# Substitutions in an antibody Fv modelled against YybR

The binder covers a mostly helical surface of the bacterial putative HTH-type transcriptional regulator YybR. Two stretches that lie far apart in sequence form this site, where aromatic and aliphatic side chains sit beside an asparagine, a threonine and an arginine.

Target sequence: MKPTNAIQAQPTIFCPVNTTLDIIGGKWKALIIYHLINGTQRFNSLQRSMAGITQRMLTLQLRELEADGLIHREVYPVIPPKVEYSLTAFGRTLLPVIYAMHAWGVAYREECERIQSTKTHE

Starting Fv: VH: QITLKESGPTLVKPTQTLTLTCTFSGFSLNNAFENISWIRQPPGKALEWLALIFHNDGTRNNPSLKSRLTVTKDTSKNQVVLTMTNMDPVDTATYYCARGVEPYNYDYWGQGTLVTVSS VL: DIQMTQSPSSLSTSVGDRVTITCRASQGIYKFLAWYQQKPGKAPKLLIYEASNLASGVASRFSGSGSGTDFTFTISSLQPEDVATYFCQQTFELPTTFGQGTKLEIK

Backbone model:
Amino acid sequence: MKPTNAIQAQPTIFCPVNTTLDIIGGKWKALIIYHLINGTQRFNSLQRSMAGITQRMLTLQLRELEADGLIHREVYPVIPPKVEYSLTAFGRTLLPVIYAMHAWGVAYREECERIQSTKTHE
Amino acid sequence: QITLKESGPTLVKPTQTLTLTCTFSGFSLNNAFENISWIRQPPGKALEWLALIFHNDGTRNNPSLKSRLTVTKDTSKNQVVLTMTNMDPVDTATYYCARGVEPYNYDYWGQGTLVTVSS
Amino acid sequence: DIQMTQSPSSLSTSVGDRVTITCRASQGIYKFLAWYQQKPGKAPKLLIYEASNLASGVASRFSGSGSGTDFTFTISSLQPEDVATYFCQQTFELPTTFGQGTKLEIK
Repeated sequence: MKPTNAIQAQPTIFCPVNTTLDIIGGKWKALIIYHLINGTQRFNSLQRSMAGITQRMLTLQLRELEADGLIHREVYPVIPPKVEYSLTAFGRTLLPVIYAMHAWGVAYREECERIQSTKTHE
Repeated sequence: QITLKESGPTLVKPTQTLTLTCTFSGFSLNNAFENISWIRQPPGKALEWLALIFHNDGTRNNPSLKSRLTVTKDTSKNQVVLTMTNMDPVDTATYYCARGVEPYNYDYWGQGTLVTVSS
Repeated sequence: DIQMTQSPSSLSTSVGDRVTITCRASQGIYKFLAWYQQKPGKAPKLLIYEASNLASGVASRFSGSGSGTDFTFTISSLQPEDVATYFCQQTFELPTTFGQGTKLEIK
């Protein structure tokens, strides 16, 4: 396989972080996983939880996460059809990563507040 | 300081419904990474996970117990309630509530309450 | 459900000895395994999470290793207060399941 030299040359140098970014990179996929931690969600519930995501973007993100084996899409045979999303067992293996991202985000907001308070006194 | 404490009956007759309450303090079950689980231990045997509840009222039950289990919470009282129907002598165990941090690590446990099921 | 099998079921050894307990999962669970200590009449205490991470406030003589299906818990130098039963737990999927325990005694 040699689709492009740039991809093969750059990401092959011992950086599993690139693997993680390839799978959950971008703004939305980690947030989707976060919002599925506590149970199944319908499409509209996920969209409401993530300000600014369009319906088209959420559809694409969910399709990719399903294709990567991280979420499960269940269609119930009722009228109207009920569709729910949940984490797979393998998808849940990302939760320590999501926790670390969340924890760092909290720390960063605290640091921003400290810097702003310092500017107010200067 | 995080604490959990189980309360409820210690003796139940076969076929009756068990209701146990977990009262917790020192955390408020307000983030996606925490759950409260019910876990039991028959005398001299392995722990068995029964059910959990998340901050958003999402629940999961052990499939081996099917619909016998219901877990609810009252956030205003910091309480989680387990209801287990159709009790049988094989359900005799110490019942614990525990705080889980995803994925399913139980870092704080109540002292446990022994529930005996007998005629 | 994932079965967790511990070995040995009991162990008697001397203060200062190195203690090794093993846990085997019936299928691959990556590193999602925890170890607990339980003293008689007490609730379990979390010692190790994600196979090798020491829980807060836990003595450094406790350690864990492994991934996939085979996991090891070690006490580097046994202390009198370490007399207890030790359990593994798979944290990979629900229902989360526990090993049957290893009873550790001092001879």

Binder residues carry the prefix VH or VL, and unprefixed residues belong to YybR. Numbering is sequential along each chain and follows no antibody scheme. All structures and effects come from computation, and none has been measured.

In the starting model, VH CDR-H1 lies against Y34, I37, I98, Y99 and H102, while CDR-H2 meets N38. CDR-H3 and the VL loops cover the stretch from A89 to P96. This design is the first running best.

## VH A32->L

Leucine at this CDR-H1 position gives a large predicted loss. VH A32 rests against Y34 and I37 and makes a backbone hydrogen bond to N38. The variant cannot be placed reliably on the target, so contacts do not show why the larger side chain fares poorly in this background.

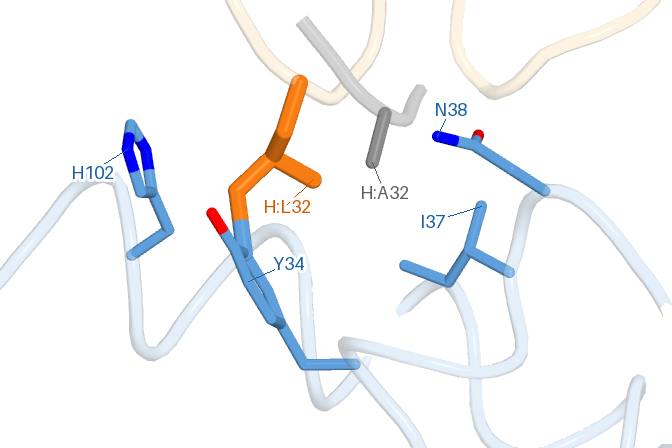
VH A32->L beside Y34, I37, N38 and H102, with the old side chain in gray, the new one in orange and target residues in blue. In every panel, a dashed line is a polar contact in that particular model; some don't hold up in repeat predictions, and the text doesn't count them.

## VH A32->Y + VH F33->M

The pair is far inferior by the score, and its binding geometry is uncertain. In the running best, VH F33 sits among Y34, I37, I98, Y99 and H102. A flexible methionine may fill this site less well than a flat ring, and tyrosine may crowd the neighbouring position, but the two effects cannot be separated.

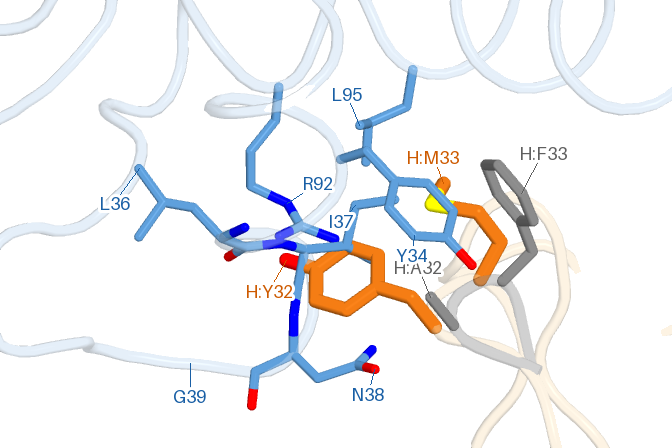
VH A32->Y + VH F33->M laid onto the earlier design's pose, near Y34, I37, N38, R92 and L95.

## VH A32->G + VL Y30->F

The predicted effect is strongly negative. Glycine removes the methyl group next to Y34 and I37 and allows more backbone motion. Phenylalanine removes the hydroxyl from VL Y30, which lies against F90 and T93. No dependable complex emerges, and either small deletion could be responsible.

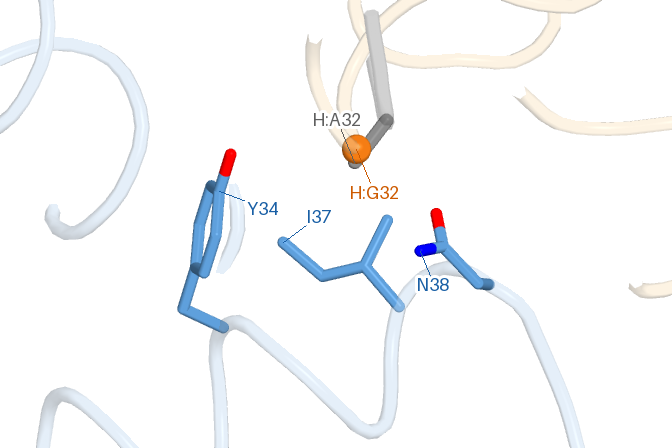
VH A32->G with target residues Y34, I37 and N38.

## VL F92->L

Leucine at this CDR-L3 position gives a predicted gain. VL F92 touches A89 and T93, whereas VL L92 keeps A89, gives up T93 and adds a backbone hydrogen bond to the target's R92. The smaller hydrophobic side chain may let the loop settle where that bond can form. The variant becomes the running best.

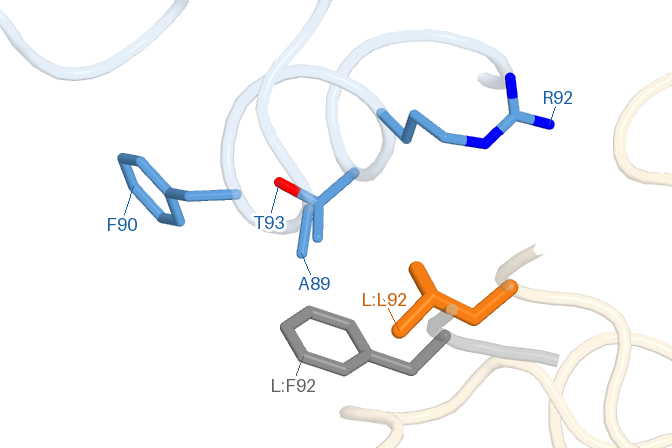
VL F92->L with target residues A89, F90, R92 and T93.

## VL Y30->R

This variant is expected to be a much weaker binder. The CDR-L1 tyrosine offers a broad ring to F90 and T93, and a flexible, charged arginine is plausibly a poor match for that largely nonpolar patch. This reading rests on the old contacts, because the new complex is not modelled with confidence.

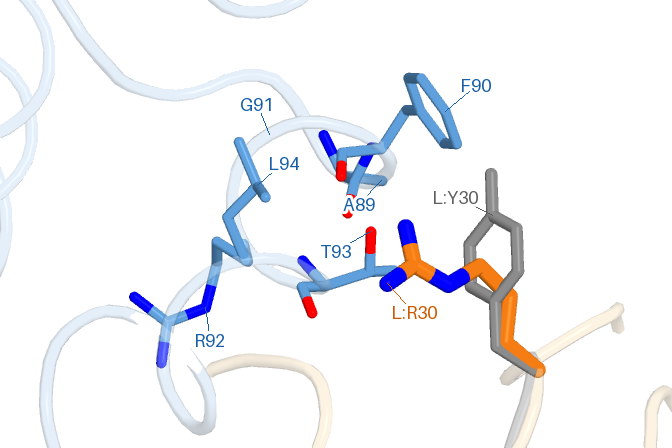
VL Y30->R superimposed on the earlier design's pose, near A89, F90, R92 and T93.

## VH F33->V

Valine here is predicted to be severely damaging, and the model settles on no trustworthy placement. The phenylalanine bridges both stretches of the site, with Y34 and I37 on one side and I98, Y99 and H102 on the other. A short, branched side chain probably cannot span that distance.

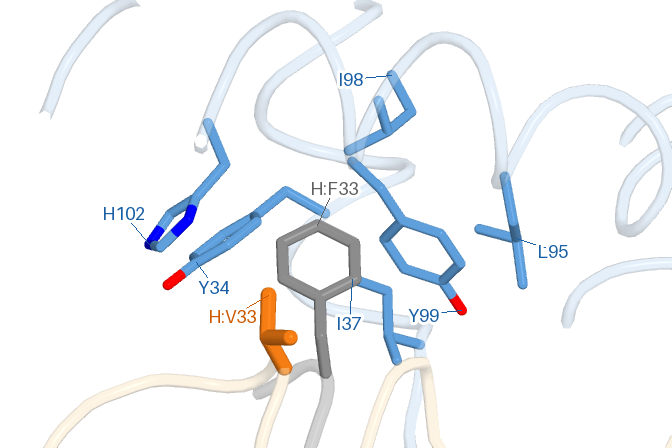
VH F33->V among Y34, I37, L95, I98, Y99 and H102.

## VH E102->R

The predicted effect of this CDR-H3 charge reversal is positive. In the running best, VH E102 touches I37 and forms a salt bridge with R92, while VH R102 lies against Y99 instead. Elsewhere, VH A32 gains a backbone hydrogen bond to Y34, and VH V101 loses contact with Y99.

Arginine's long chain and flat guanidinium group suit an aromatic neighbour, which, together with the added bond, may outweigh the lost salt bridge. The substitution is carried forward alongside VL F92->L.

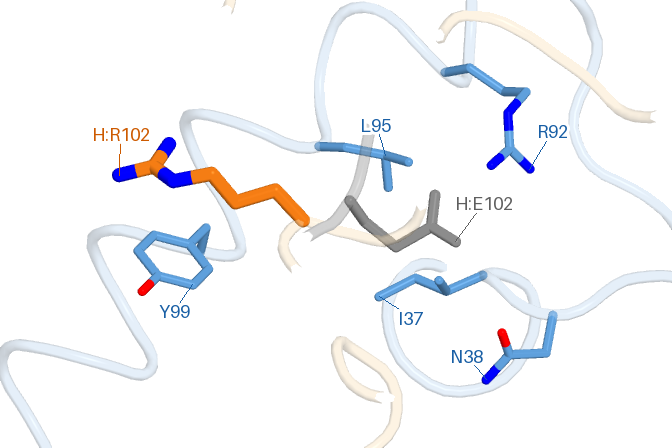
VH E102->R with target residues I37, N38, R92, L95 and Y99.

## VH A32->Q + VL E50->V

A large predicted loss follows from this pair. VH Q32 still touches Y34 and I37 but lacks the alanine's backbone hydrogen bonds to Y34 and N38. In CDR-L2, VL E50 rests on P96, whereas the valine finds no consistent partner. Both chains give up interactions, so the loss cannot be assigned to either one.

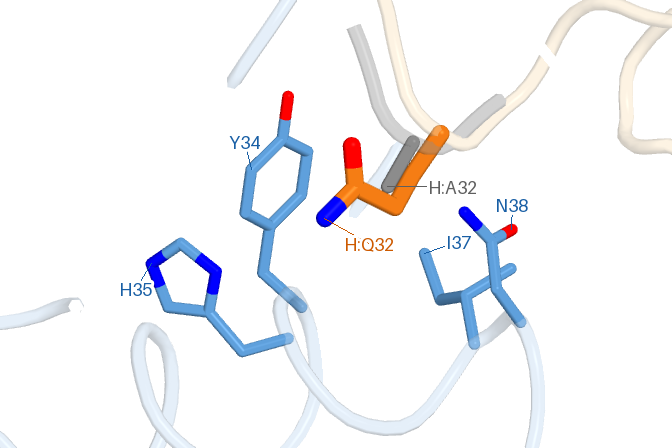
VH A32->Q beside Y34, H35, I37 and N38.

## VH R102->A

Alanine is inferior to arginine by the score. It touches L95 in place of Y99. The hydrogen bonds from VH A32 to Y34 and from VH Y104 to R92 disappear, as does the contact of VH N31 with the target's H102. A new salt bridge between VL E93 and R92 apparently does not compensate, and the long side chain may help to position the surrounding loops.

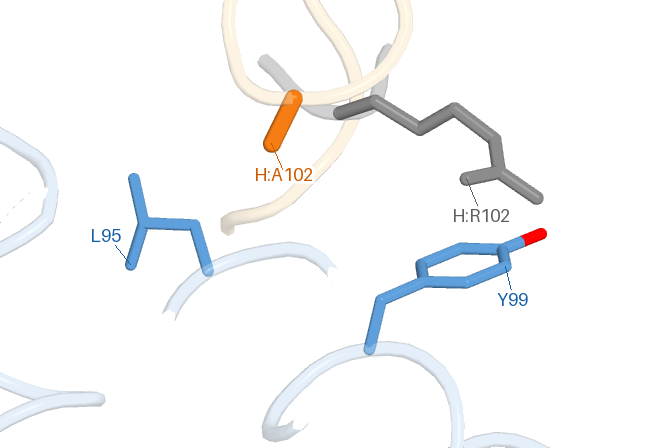
VH R102->A with target residues L95 and Y99.

## VH F33->W + VH R60->G

This combination is expected to be a weaker binder. Tryptophan keeps most of the phenylalanine's partners but loses I98, and glycine removes a CDR-H2 hydrogen bond to the backbone of N38. VL L92 regains contact with A89, while VH N31 leaves H102 and VL F32 leaves P96. The larger ring may seat differently, although the missing arginine could equally explain the result.

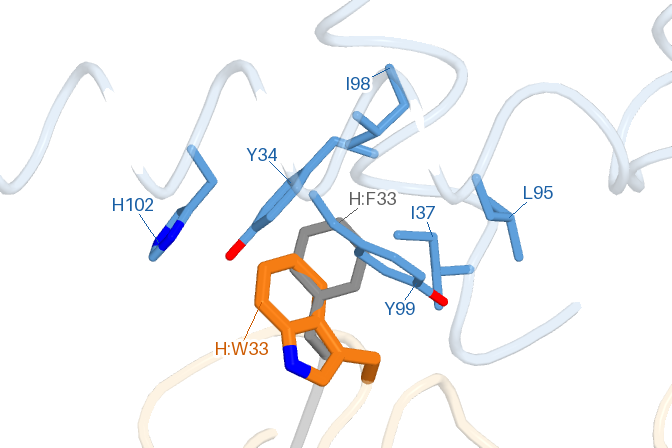
VH F33->W among Y34, I37, L95, I98, Y99 and H102.

## VH F33->L + VH R102->L

Together, the leucines are predicted to be highly damaging. VH L33 retains Y34, Y99 and H102 but no longer reaches I37 or I98. VH L102 touches both P96 and Y99, VL F32 loses P96, and VL L92 picks up A89. Incomplete filling of the phenylalanine's site is a plausible cause, though neither substitution is tested alone.

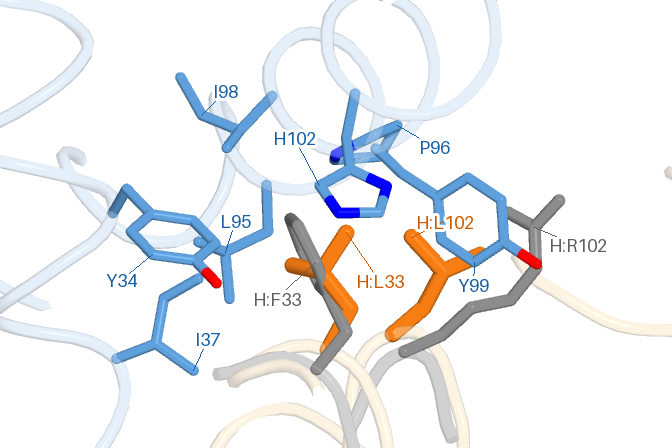
VH F33->L + VH R102->L near Y34, I37, P96, I98, Y99 and H102.

## VH H55->Y

Tyrosine is predicted to be tolerated, with essentially no change. The CDR-H2 histidine only grazes N38, whereas the tyrosine lies against the target's H35 and hydrogen bonds to it. These added contacts bring no evident benefit, and the running best keeps its histidine.

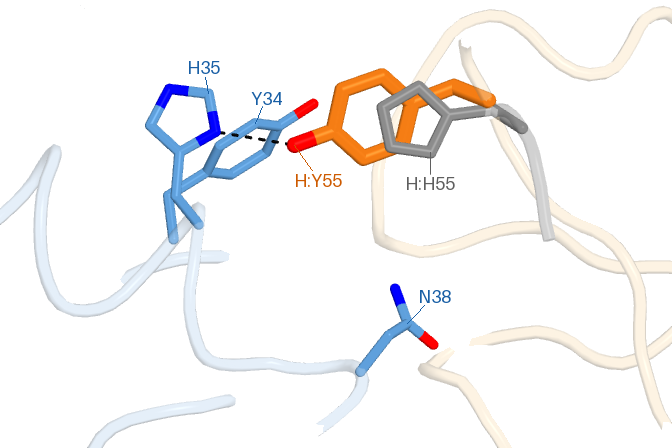
VH H55->Y beside Y34, H35 and N38.

## VH P103->L + VL Y30->M

By the score, this variant is far inferior. VH P103 touches I37 in the running best and restricts the CDR-H3 backbone, while VL Y30 covers F90 and T93. A looser loop, a missing aromatic ring or both could account for the loss, but the modelled complex is too uncertain to show new contacts.

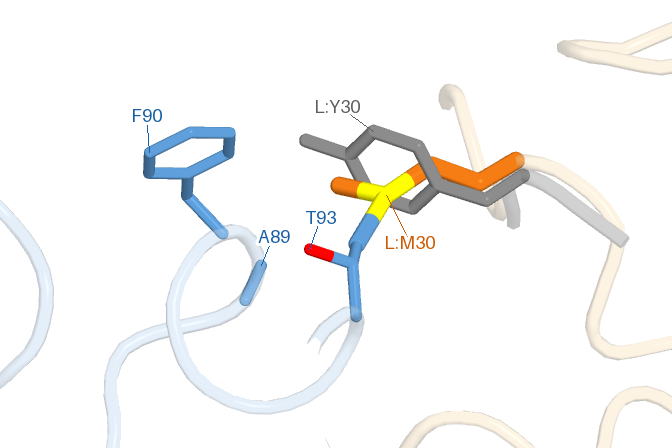
VL Y30->M with target residues A89, F90 and T93.

## VH N31->P

Proline at this CDR-H1 position has a negative predicted effect. The asparagine's contact with H102 gives way to a backbone hydrogen bond to N38. Its neighbours also lose partners, as VH A32 leaves I37 and VH F33 leaves I98. Proline's constrained backbone may shift the loop away from its hydrophobic contacts.

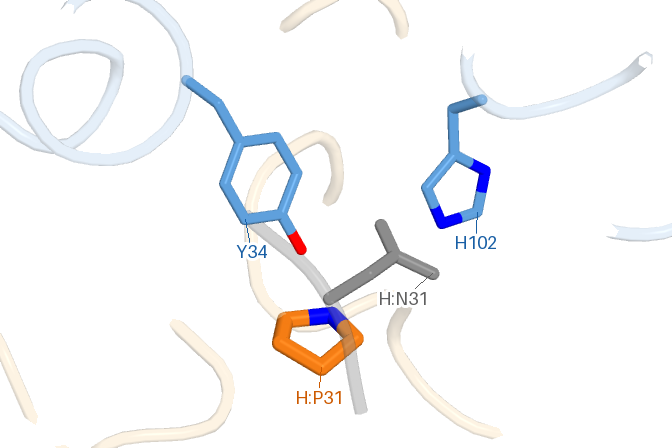
VH N31->P beside the target's Y34 and H102.

## VH A32->L + VH H55->Y

This pair is predicted to be advantageous and becomes the running best. VH L32 keeps the backbone hydrogen bond to Y34, loses the one to N38, and extends its packing from Y34 and I37 to H35 and N38. VH Y55 has no persistent target contact. VH F54 gains I37, and VH R60 exchanges its bond to the N38 backbone for contact with G39.

Because VH H55->Y alone is neutral, the leucine's wider packing is the likely source of the gain. Yet the same leucine gives a large predicted loss in the starting design. Its benefit therefore appears to depend on VL L92, VH R102, VH Y55 or some combination of them.

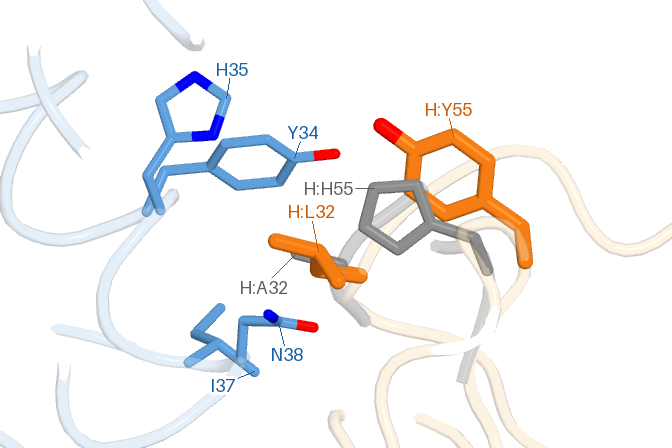
VH A32->L + VH H55->Y with target residues Y34, H35, I37 and N38.

## VH A32->L + VH H55->Y + VH E102->R + VL F92->L

The best design of the series carries these four substitutions. It is far superior to the start by the score, and its interface is modelled with confidence.

Final Fv: VH: QITLKESGPTLVKPTQTLTLTCTFSGFSLNNLFENISWIRQPPGKALEWLALIFYNDGTRNNPSLKSRLTVTKDTSKNQVVLTMTNMDPVDTATYYCARGVRPYNYDYWGQGTLVTVSS VL: DIQMTQSPSSLSTSVGDRVTITCRASQGIYKFLAWYQQKPGKAPKLLIYEASNLASGVASRFSGSGSGTDFTFTISSLQPEDVATYFCQQTLELPTTFGQGTKLEIK

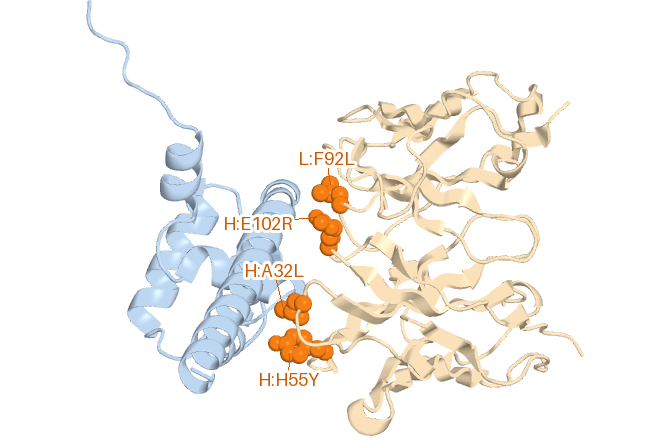
The whole final complex, with YybR in pale blue, the Fv in pale orange and side chains that differ from the start as orange spheres.

The predictions favor a binder that anchors CDR-H1 between the two stretches of the site. Phenylalanine is preferred at VH 33, where it touches Y34, I37, L95, I98, Y99 and H102. At VH 32, a nonpolar side chain with a backbone bond to Y34 is favored, although leucine improves on alanine only in a suitable background. Arginine against Y99 is preferred to glutamate or alanine at VH 102, while VH F54, VH N56 and VH R60 cover I37 to G39. VH 55 accepts histidine or tyrosine.

On the VL side, the predictions favor tyrosine at VL 30 against F90 and T93, and leucine at VL 92 with a backbone bond to R92. VL F32 covers T93 and P96, and VL E93 supplies the countercharge for R92.

The clearest choices to avoid are valine at VH 33, arginine at VL 30, proline at VH 31 and alanine at VH 102. Other replacements of VH F33 or VL Y30, and glycine, glutamine or tyrosine at VH 32, also accompany predicted losses, but that evidence comes only from paired substitutions.